# Fitting an antibody Fv to bacterial 8-oxo-dGTP diphosphatase

The surface that this antibody covers on bacterial 8-oxo-dGTP diphosphatase has three parts: the charged start of a helix, a largely hydrophobic patch of strands, and the C-terminal helix. All structures and binding changes described here are computed predictions, not experimental observations.

Target sequence: MNQRIEVVGAVIVKEGKVLCTQRSVTMRLPHKWEFPGGKVEAGETLKEALVREIKEELDCVIQVNEKITRTEFDYTKSKIALNTFYCSLKGDDIELLEHEAMKWVAPKELLKLTWAPADIPTVRMIMRQMND

Starting Fv: VH: EVQLVQSGAEVKKPGSSVKVSCKASGGNSKNADYSWVRQAPGQGLEWMGVIYLLSDTTNYAQKFQGRVTITADESTSTAYMELSSLRSEDTAVYYCARREFNILQMTSVQYWGQGTLVTVSS VL: NFMLTQPHSVSESPGKTVTISCTRSSGGIEYNNVQWYQQRPGSAPTTVIYDNSKRFSGVPDRFSGSIDSSSNSASLTISGLKTEDEADYYCQSEDDILDEDVFGGGTKLTVL

Modelled complex:
């Protein structure tokens, strides 16, 4: 069966900017920018999965807030649905355990980064929602 | 303060359709959604569906899939819910609810309309 | 799919305190915020508590909300009960997989 993989991504907002992370050289789509997150595991809600993934990847605790969008994307060998959420930090410490780099980016500057293709609809939604 | 005013009560025959309107005043943020919730006599609240204003996308409860259509008109700040193929068990008060999300404050606040009674009688 | 289970009714005397429970059947209560709505007879619902514990504008501080991850439940507590608090109370949370709002079955509060 051709089953779509549920994936979550965190748009962490601080002082009007969003946290962007860069995929490492060893990952698929190396050096592309993405919102941090990962696959939903069996028995998890989407927000539960996101809290777990951010702790694993950034060693921080987030509050997961409103959903931004669900993006279905078909890679050559897999189909995903990326569910993105606005999040806030419950602290200031971030440690990159997996990603190559991070950057706090104002919404109007987001498209200057080279994004993984599945993240682009979220980027566009952020620009519409945060550019009042 | 956001206020939601819905269209007036309707009496409909089985098999017909009804379209209820919900006009918002006091809030015009596009970071909002409209939900529709109904309540049959003596029963609890039943979620029907939502429209997200910025993405212009909808999601419907499975029970209503194929019979409900939710739309919004940004120029008049009005949401609509249309329910087709009406039957007697669709007799209920239909509420609109508008949820406004403030990203900088991370707050999500919901406002309710006064309700619209729809009576389906033969 | 999950359910939110509330007691069908509760009653208490004026001036006393009542707690209305709302138990989530699957998924953690702490991950999707709980709202509480009040519906007086013949009226539309109104928001009392949002985001688990925040009072909506104009709601008296004798209304409070909380969650408890160990019992996977939310609670609405009303102290100093008044006859005007007699209403139906609904909890609500999100099914973030289906992108739907889920309501509890409602609790009729009687103030004797």

Numbering is sequential along each chain. Antibody residues always carry VH or VL, and all others belong to the target.

At the start, VL Tyr31, VL Asn32 and VL Asp96 gather around Lys47 in the charged helix. VH Phe101, VH Ile103 and VH Met106 surround Tyr86 on the strands, while VH Leu54 lies against the C-terminal helix. Each mutant is made from, and compared with, the best design so far, called the current lead.

## 1. VH L53P/VL N52S

In the model, does VH L53P/VL N52S tighten or loosen the complex?

It tightens it, and this mutant becomes the current lead. Neither position touches the target steadily, before or after. Elsewhere, VH Lys30 gains hydrogen bonds to the backbone of Arg128 and Asn131 and settles against Gln129. The effect may be indirect, through loop shape, and neither change can be credited alone.

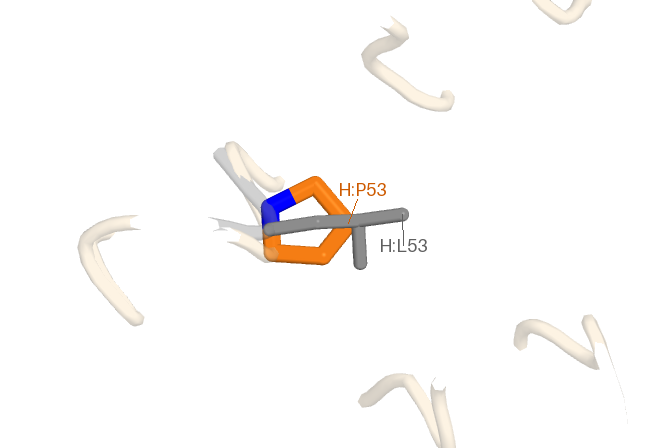
VH L53P, with the old side chain gray and the new one orange; target residues, blue in other close-ups, are too distant to appear. In every panel, a dashed line is a polar contact in that particular model; the text counts only contacts that most of the models share.

## 2. VL I97R

True or false: does VL I97R leave predicted binding nearly unchanged?

True, so the current lead stays. Isoleucine rests against Thr45, whereas arginine lies against Leu46 and hydrogen-bonds to the Glu44 backbone. The exchange appears roughly even.

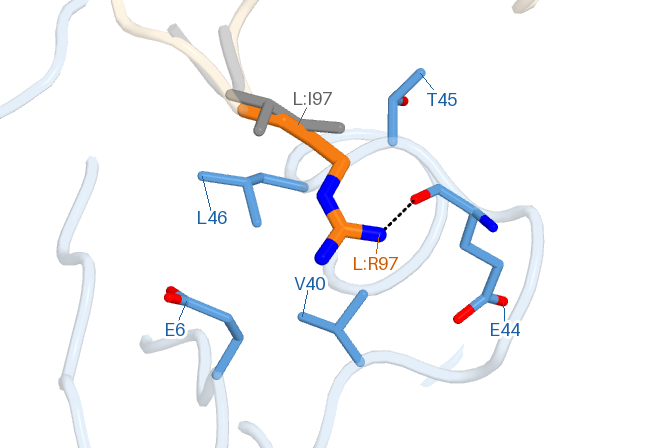
VL I97R near target Glu44, Thr45 and Leu46.

## 3. VL Y31N/D96L

What happens to predicted affinity with VL Y31N/D96L?

It falls sharply, and the antibody can no longer be placed reliably. In the current lead, VL Tyr31 covers Lys47, Glu48 and Val51, while VL Asp96 hydrogen-bonds to the backbone of Leu46 and Lys47. A carboxylate suits the exposed amides at the start of a helix, and leucine cannot stand in for it. Either loss could be responsible.

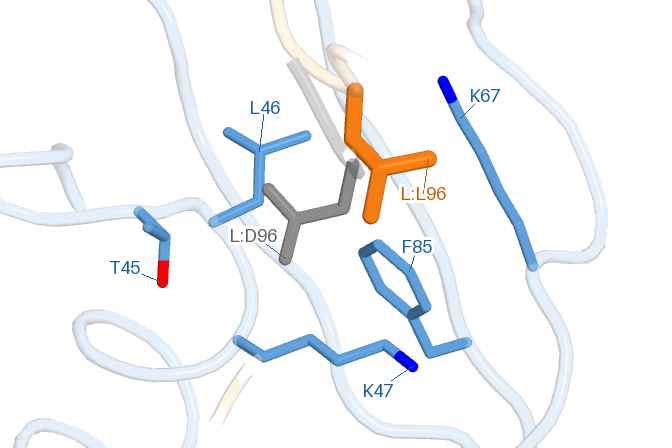
VL D96L near target Thr45, Leu46, Lys47, Lys67 and Phe85.

## 4. VL N32W/D96V

Is predicted binding preserved, improved or reduced following VL N32W/D96V?

It is greatly reduced, with no trustworthy bound structure. Valine cannot accept the hydrogen bonds that VL Asp96 takes from the helix, and tryptophan may be too bulky where VL Asn32 bonds to Lys47. The two effects cannot be separated.

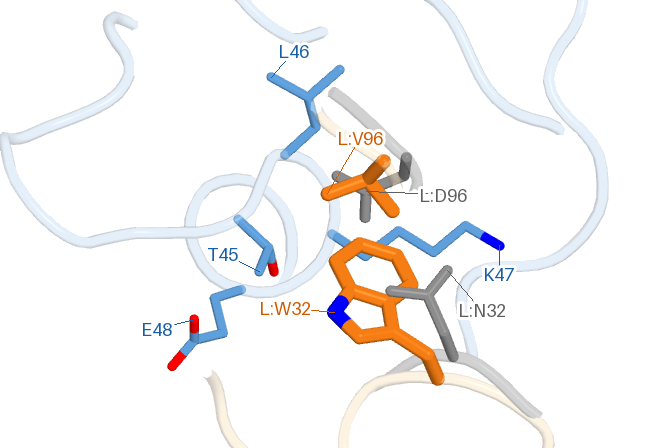
VL N32W/D96V, laid onto the earlier design's pose, beside target Thr45, Leu46, Lys47 and Glu48.

## 5. VH I103T/S108K

Does VH I103T/S108K tighten or loosen the modelled complex?

It loosens it. Threonine keeps the contacts of VH Ile103 with Gln129 and Met130 but no longer reaches Val13 or Tyr86. Lysine turns the hydrogen bond from VH Ser108 to Glu66 into a salt bridge, while VH Arg99 loses its own bridge to that residue. Plausibly, hydrophobic coverage shrinks while one ion pair merely replaces another.

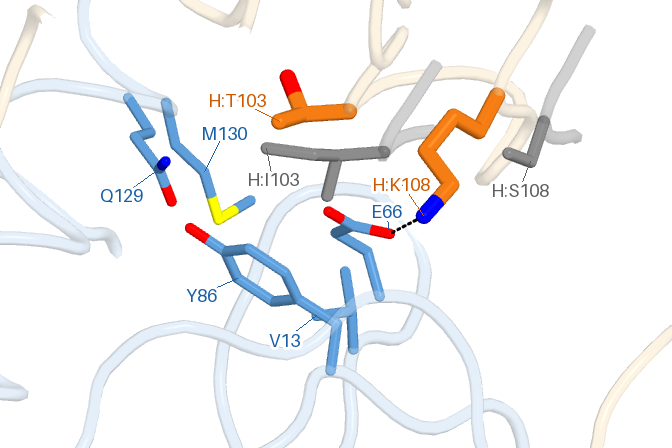
VH I103T/S108K with target Val13, Glu66, Tyr86, Gln129 and Met130.

## 6. VL E94D

Is it true or false that VL E94D has little effect on computed binding?

True, and the change is not kept. VL Glu94 forms a salt bridge with Lys47, while the shorter aspartate makes no lasting contact. That bridge seems to contribute little.

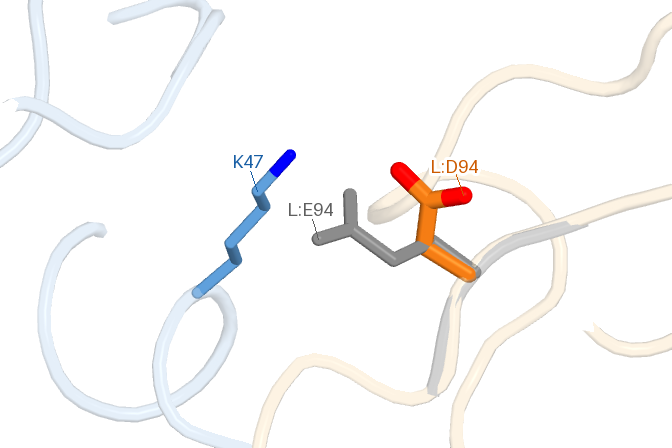
VL E94D near target Lys47.

## 7. VL N32H

How does predicted affinity respond to VL N32H?

It rises, and the change joins the current lead. Asparagine hydrogen-bonds to Lys47; histidine bonds to Thr45 instead and lies against both residues. Nearby, the VL Gly28 backbone gains a hydrogen bond to Glu48, although VL Tyr31 loses contact with Lys47. The compact polar ring probably fits the start of the helix better.

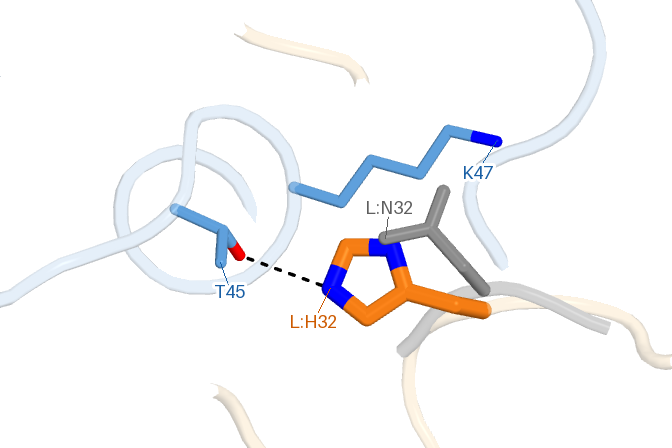
VL N32H with target Thr45 and Lys47.

## 8. VH F101N/I103M

Does VH F101N/I103M preserve, improve or reduce predicted binding?

It reduces it. VH Phe101 spans Asn65, Glu66 and Tyr86, but asparagine touches only Glu66. Methionine keeps the contact of VH Ile103 with Tyr86 while giving up Gln129 and Met130. Thinner packing is the likely cause, though each change's share is unknown.

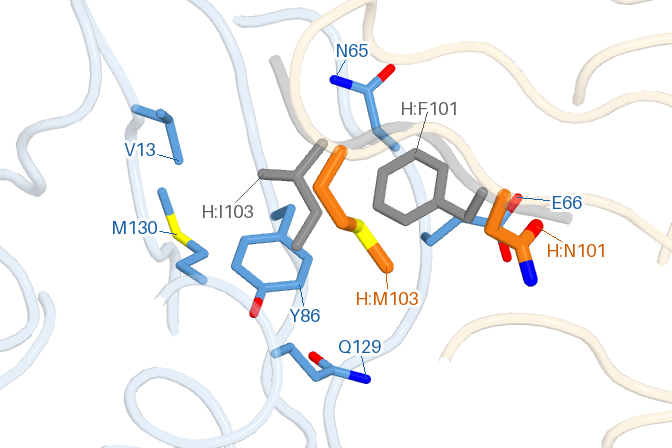
VH F101N/I103M with target Asn65, Glu66, Tyr86, Gln129 and Met130.

## 9. VH L104I

In the model, is the complex tighter or looser with VH L104I?

Neither, and the current lead stands. Leucine only grazes Gly16, and isoleucine has no consistent partner. The salt bridge from VH Arg99 to Glu66 also disappears, without evident cost.

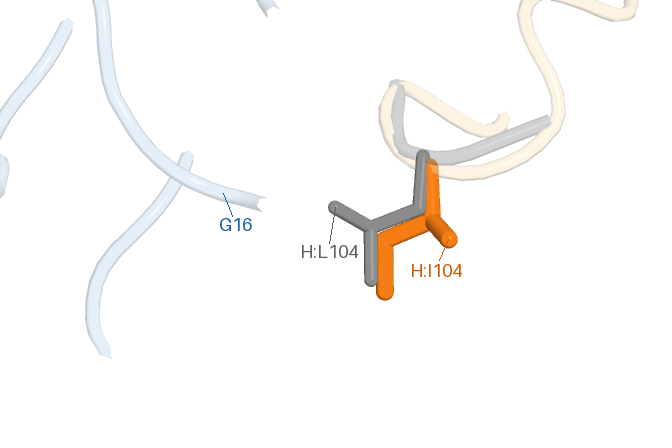
VH L104I near target Gly16.

## 10. VH R99N/L104I

True or false: is predicted binding much the same after VH R99N/L104I?

True, so neither change is carried forward. Asparagine replaces the salt bridge to Glu66 with a hydrogen bond, and VH Ile104 again makes no steady contact. Because VH L104I is neutral alone, an uncharged polar partner for Glu66 appears adequate here.

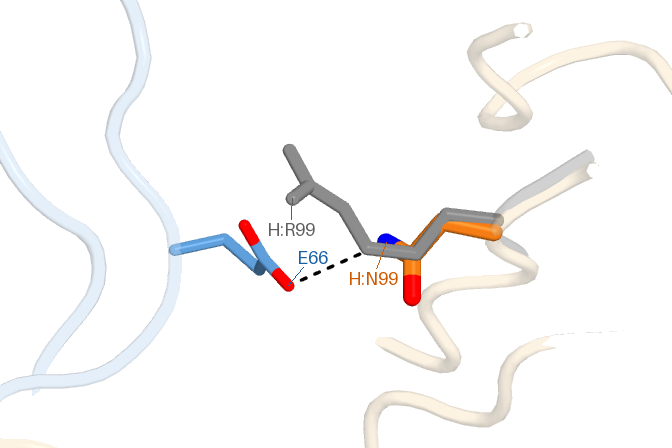
VH R99N beside target Glu66.

## 11. VH F101Y/VL Y31E

What does VH F101Y/VL Y31E do to predicted affinity?

It lowers it steeply, leaving no dependable model of the complex. VL Tyr31 lies against Glu48 and Val51, so glutamate would remove a ring and bring like charges together. The added hydroxyl of VH Tyr101 might also fit poorly among Asn65, Glu66 and Tyr86. Both explanations are inferred from the old contacts.

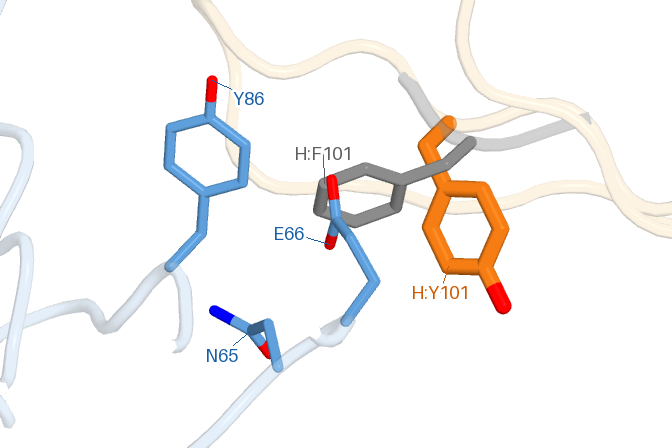
VH F101Y with target Asn65, Glu66 and Tyr86.

## 12. VL G28I/D96W

Is modelled binding preserved, improved or reduced by VL G28I/D96W?

It is severely reduced, and the bound arrangement becomes uncertain. Tryptophan puts bulk where VL Asp96 bonds to the helix backbone, and isoleucine may distort the loop where VL Gly28 bonds to Glu48. Every hydrophobic replacement of VL Asp96 so far accompanies a large loss, which implicates that position, although a second change is always present.

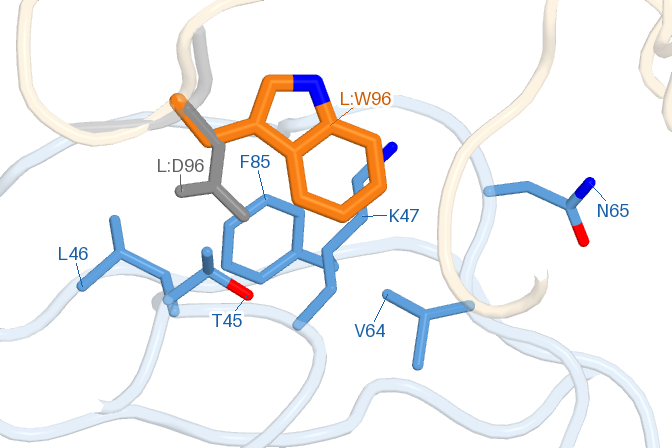
VL D96W, laid onto the earlier design's pose, near target Thr45, Leu46, Lys47 and Phe85.

## 13. VH L54F/VL E94W

Does the computed complex tighten or loosen with VH L54F/VL E94W?

It loosens. VH Leu54 fits against Met125, Arg128 and Gln129, whereas phenylalanine engages only Arg128. VL Glu94 now sits near the like-charged Glu66; tryptophan removes that pairing but finds no stable contact. VL Asp96 also shifts away from Leu46 toward Lys67 and Phe85, suggesting that the added bulk disturbs the wider fit.

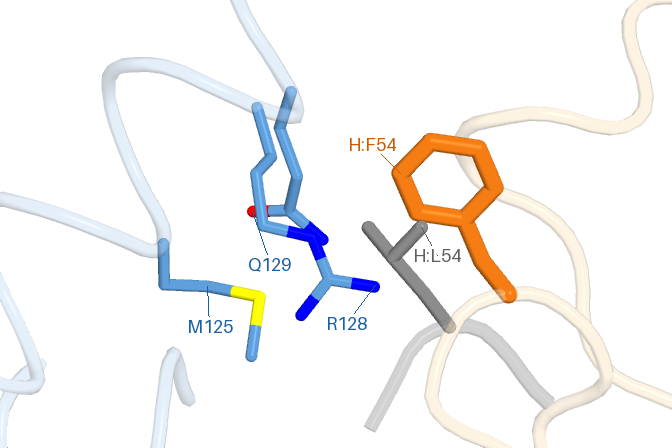
VH L54F with target Met125, Arg128 and Gln129.

## 14. VH K30Y

Is it true or false that VH K30Y scarcely alters predicted binding?

True, and the lysine stays. Its hydrogen bonds to the backbone of Arg128 and Asn131 give way to glancing tyrosine contacts with Arg128, Gln129 and Asp132. These bonds therefore seem dispensable, and may not explain the gain in mutant 1.

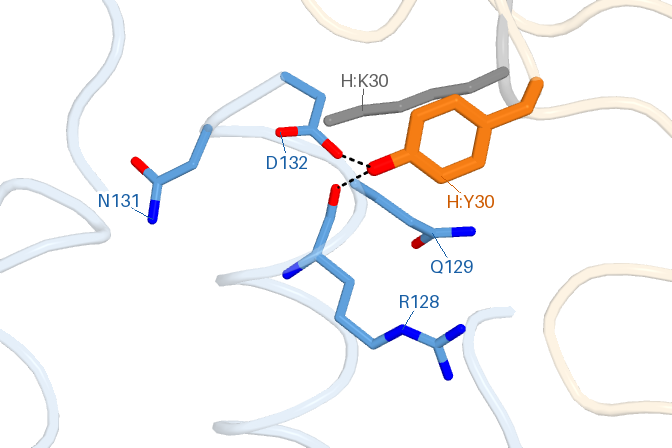
VH K30Y near target Arg128, Gln129, Asn131 and Asp132.

## 15. VH N31S/VL D96E

How does predicted affinity fare with VH N31S/VL D96E?

It falls. Serine loses the contact of VH Asn31 with Gln129, while VL Glu96 retains the hydrogen bonds to the backbone of Leu46 and Lys47. Keeping the carboxylate may explain why this loss is milder than those involving hydrophobic replacements. The cost could come from the longer acid, the serine or both.

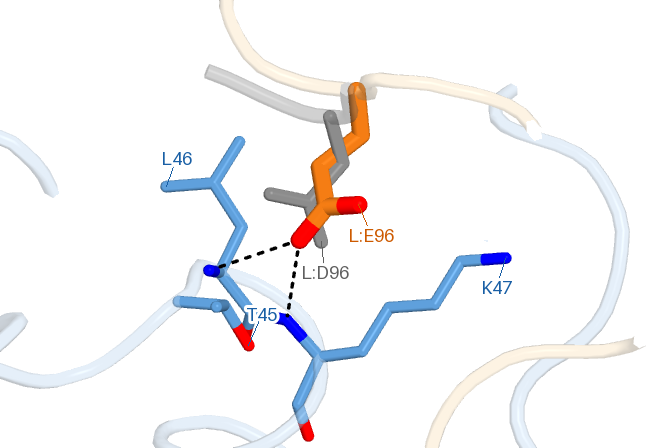
VL D96E with target Thr45, Leu46 and Lys47.

## 16. VH S108D/VL G27A

Is binding expected to be preserved, improved or reduced following VH S108D/VL G27A?

Reduced. VH Ser108 hydrogen-bonds to Glu66, whereas aspartate confronts it with a negative charge, as VH Asp33 now does too. Alanine loses the faint contacts of VL Gly27 with Thr45 and Glu48, and neighbouring VL Gly28 loses its bond to Glu48. Repulsion and loop distortion may both contribute.

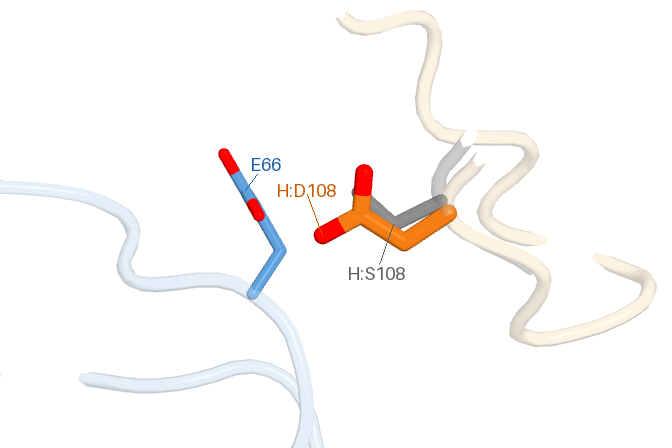
VH S108D beside target Glu66.

## 17. VH R99K/VL I97R

In the model, does VH R99K/VL I97R tighten or loosen the complex?

It tightens it, and both changes enter the current lead. Lysine keeps the salt bridge to Glu66, while VL Arg97 maintains contact with Leu46 and adds a hydrogen bond to the Glu44 backbone. VL I97R alone is neutral on an earlier lead, so the gain may depend on the lysine or on VL His32. The contacts do not settle this.

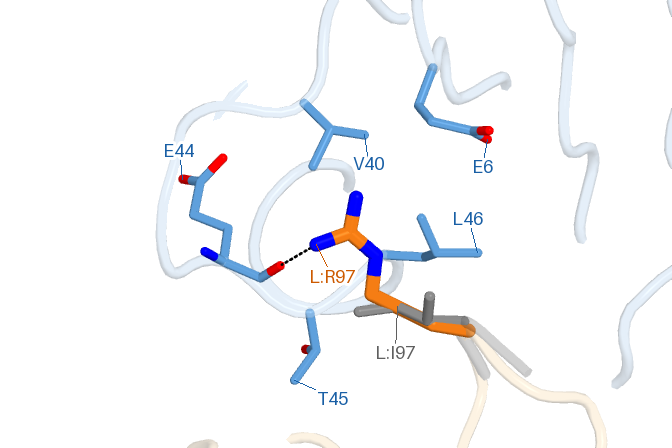
VL I97R with target Glu6, Val40, Glu44, Thr45 and Leu46.

## What this target wants from a binder

Mutant 17 is the best design overall. It carries VH L53P/R99K and VL N32H/N52S/I97R, and is predicted to bind far better than the starting Fv.

Final Fv: VH: EVQLVQSGAEVKKPGSSVKVSCKASGGNSKNADYSWVRQAPGQGLEWMGVIYPLSDTTNYAQKFQGRVTITADESTSTAYMELSSLRSEDTAVYYCARKEFNILQMTSVQYWGQGTLVTVSS VL: NFMLTQPHSVSESPGKTVTISCTRSSGGIEYHNVQWYQQRPGSAPTTVIYDSSKRFSGVPDRFSGSIDSSSNSASLTISGLKTEDEADYYCQSEDDRLDEDVFGGGTKLTVL

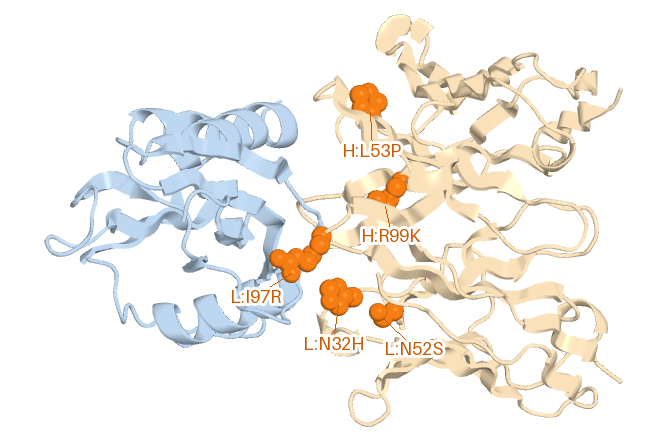
The final complex, with the target pale blue, the antibody pale orange and side chains that differ from the start as orange spheres.

At the charged helix, the predictions favor aspartate at VL 96 against the backbone of Leu46 and Lys47, and histidine at VL 32 beside Thr45. The favored arrangement also has tyrosine at VL 31 over Glu48 and Val51, glycines at VL 27 and 28, and arginine at VL 97 reaching Glu44.

On the strands, they favor substantial hydrophobic side chains at VH 101 and 103 around Tyr86, alongside the untested VH Met106. Glu66 is suited by a small hydrogen-bond donor at VH 108 and a positive or neutral polar residue at VH 99. On the C-terminal helix, leucine at VH 54 makes broader contact than phenylalanine.

The predictions argue against hydrophobic residues at VL 96, new acids facing Glu48 or Glu66, and small polar residues over Tyr86. These warnings all come from paired changes, so the blame placed on any single position remains an inference.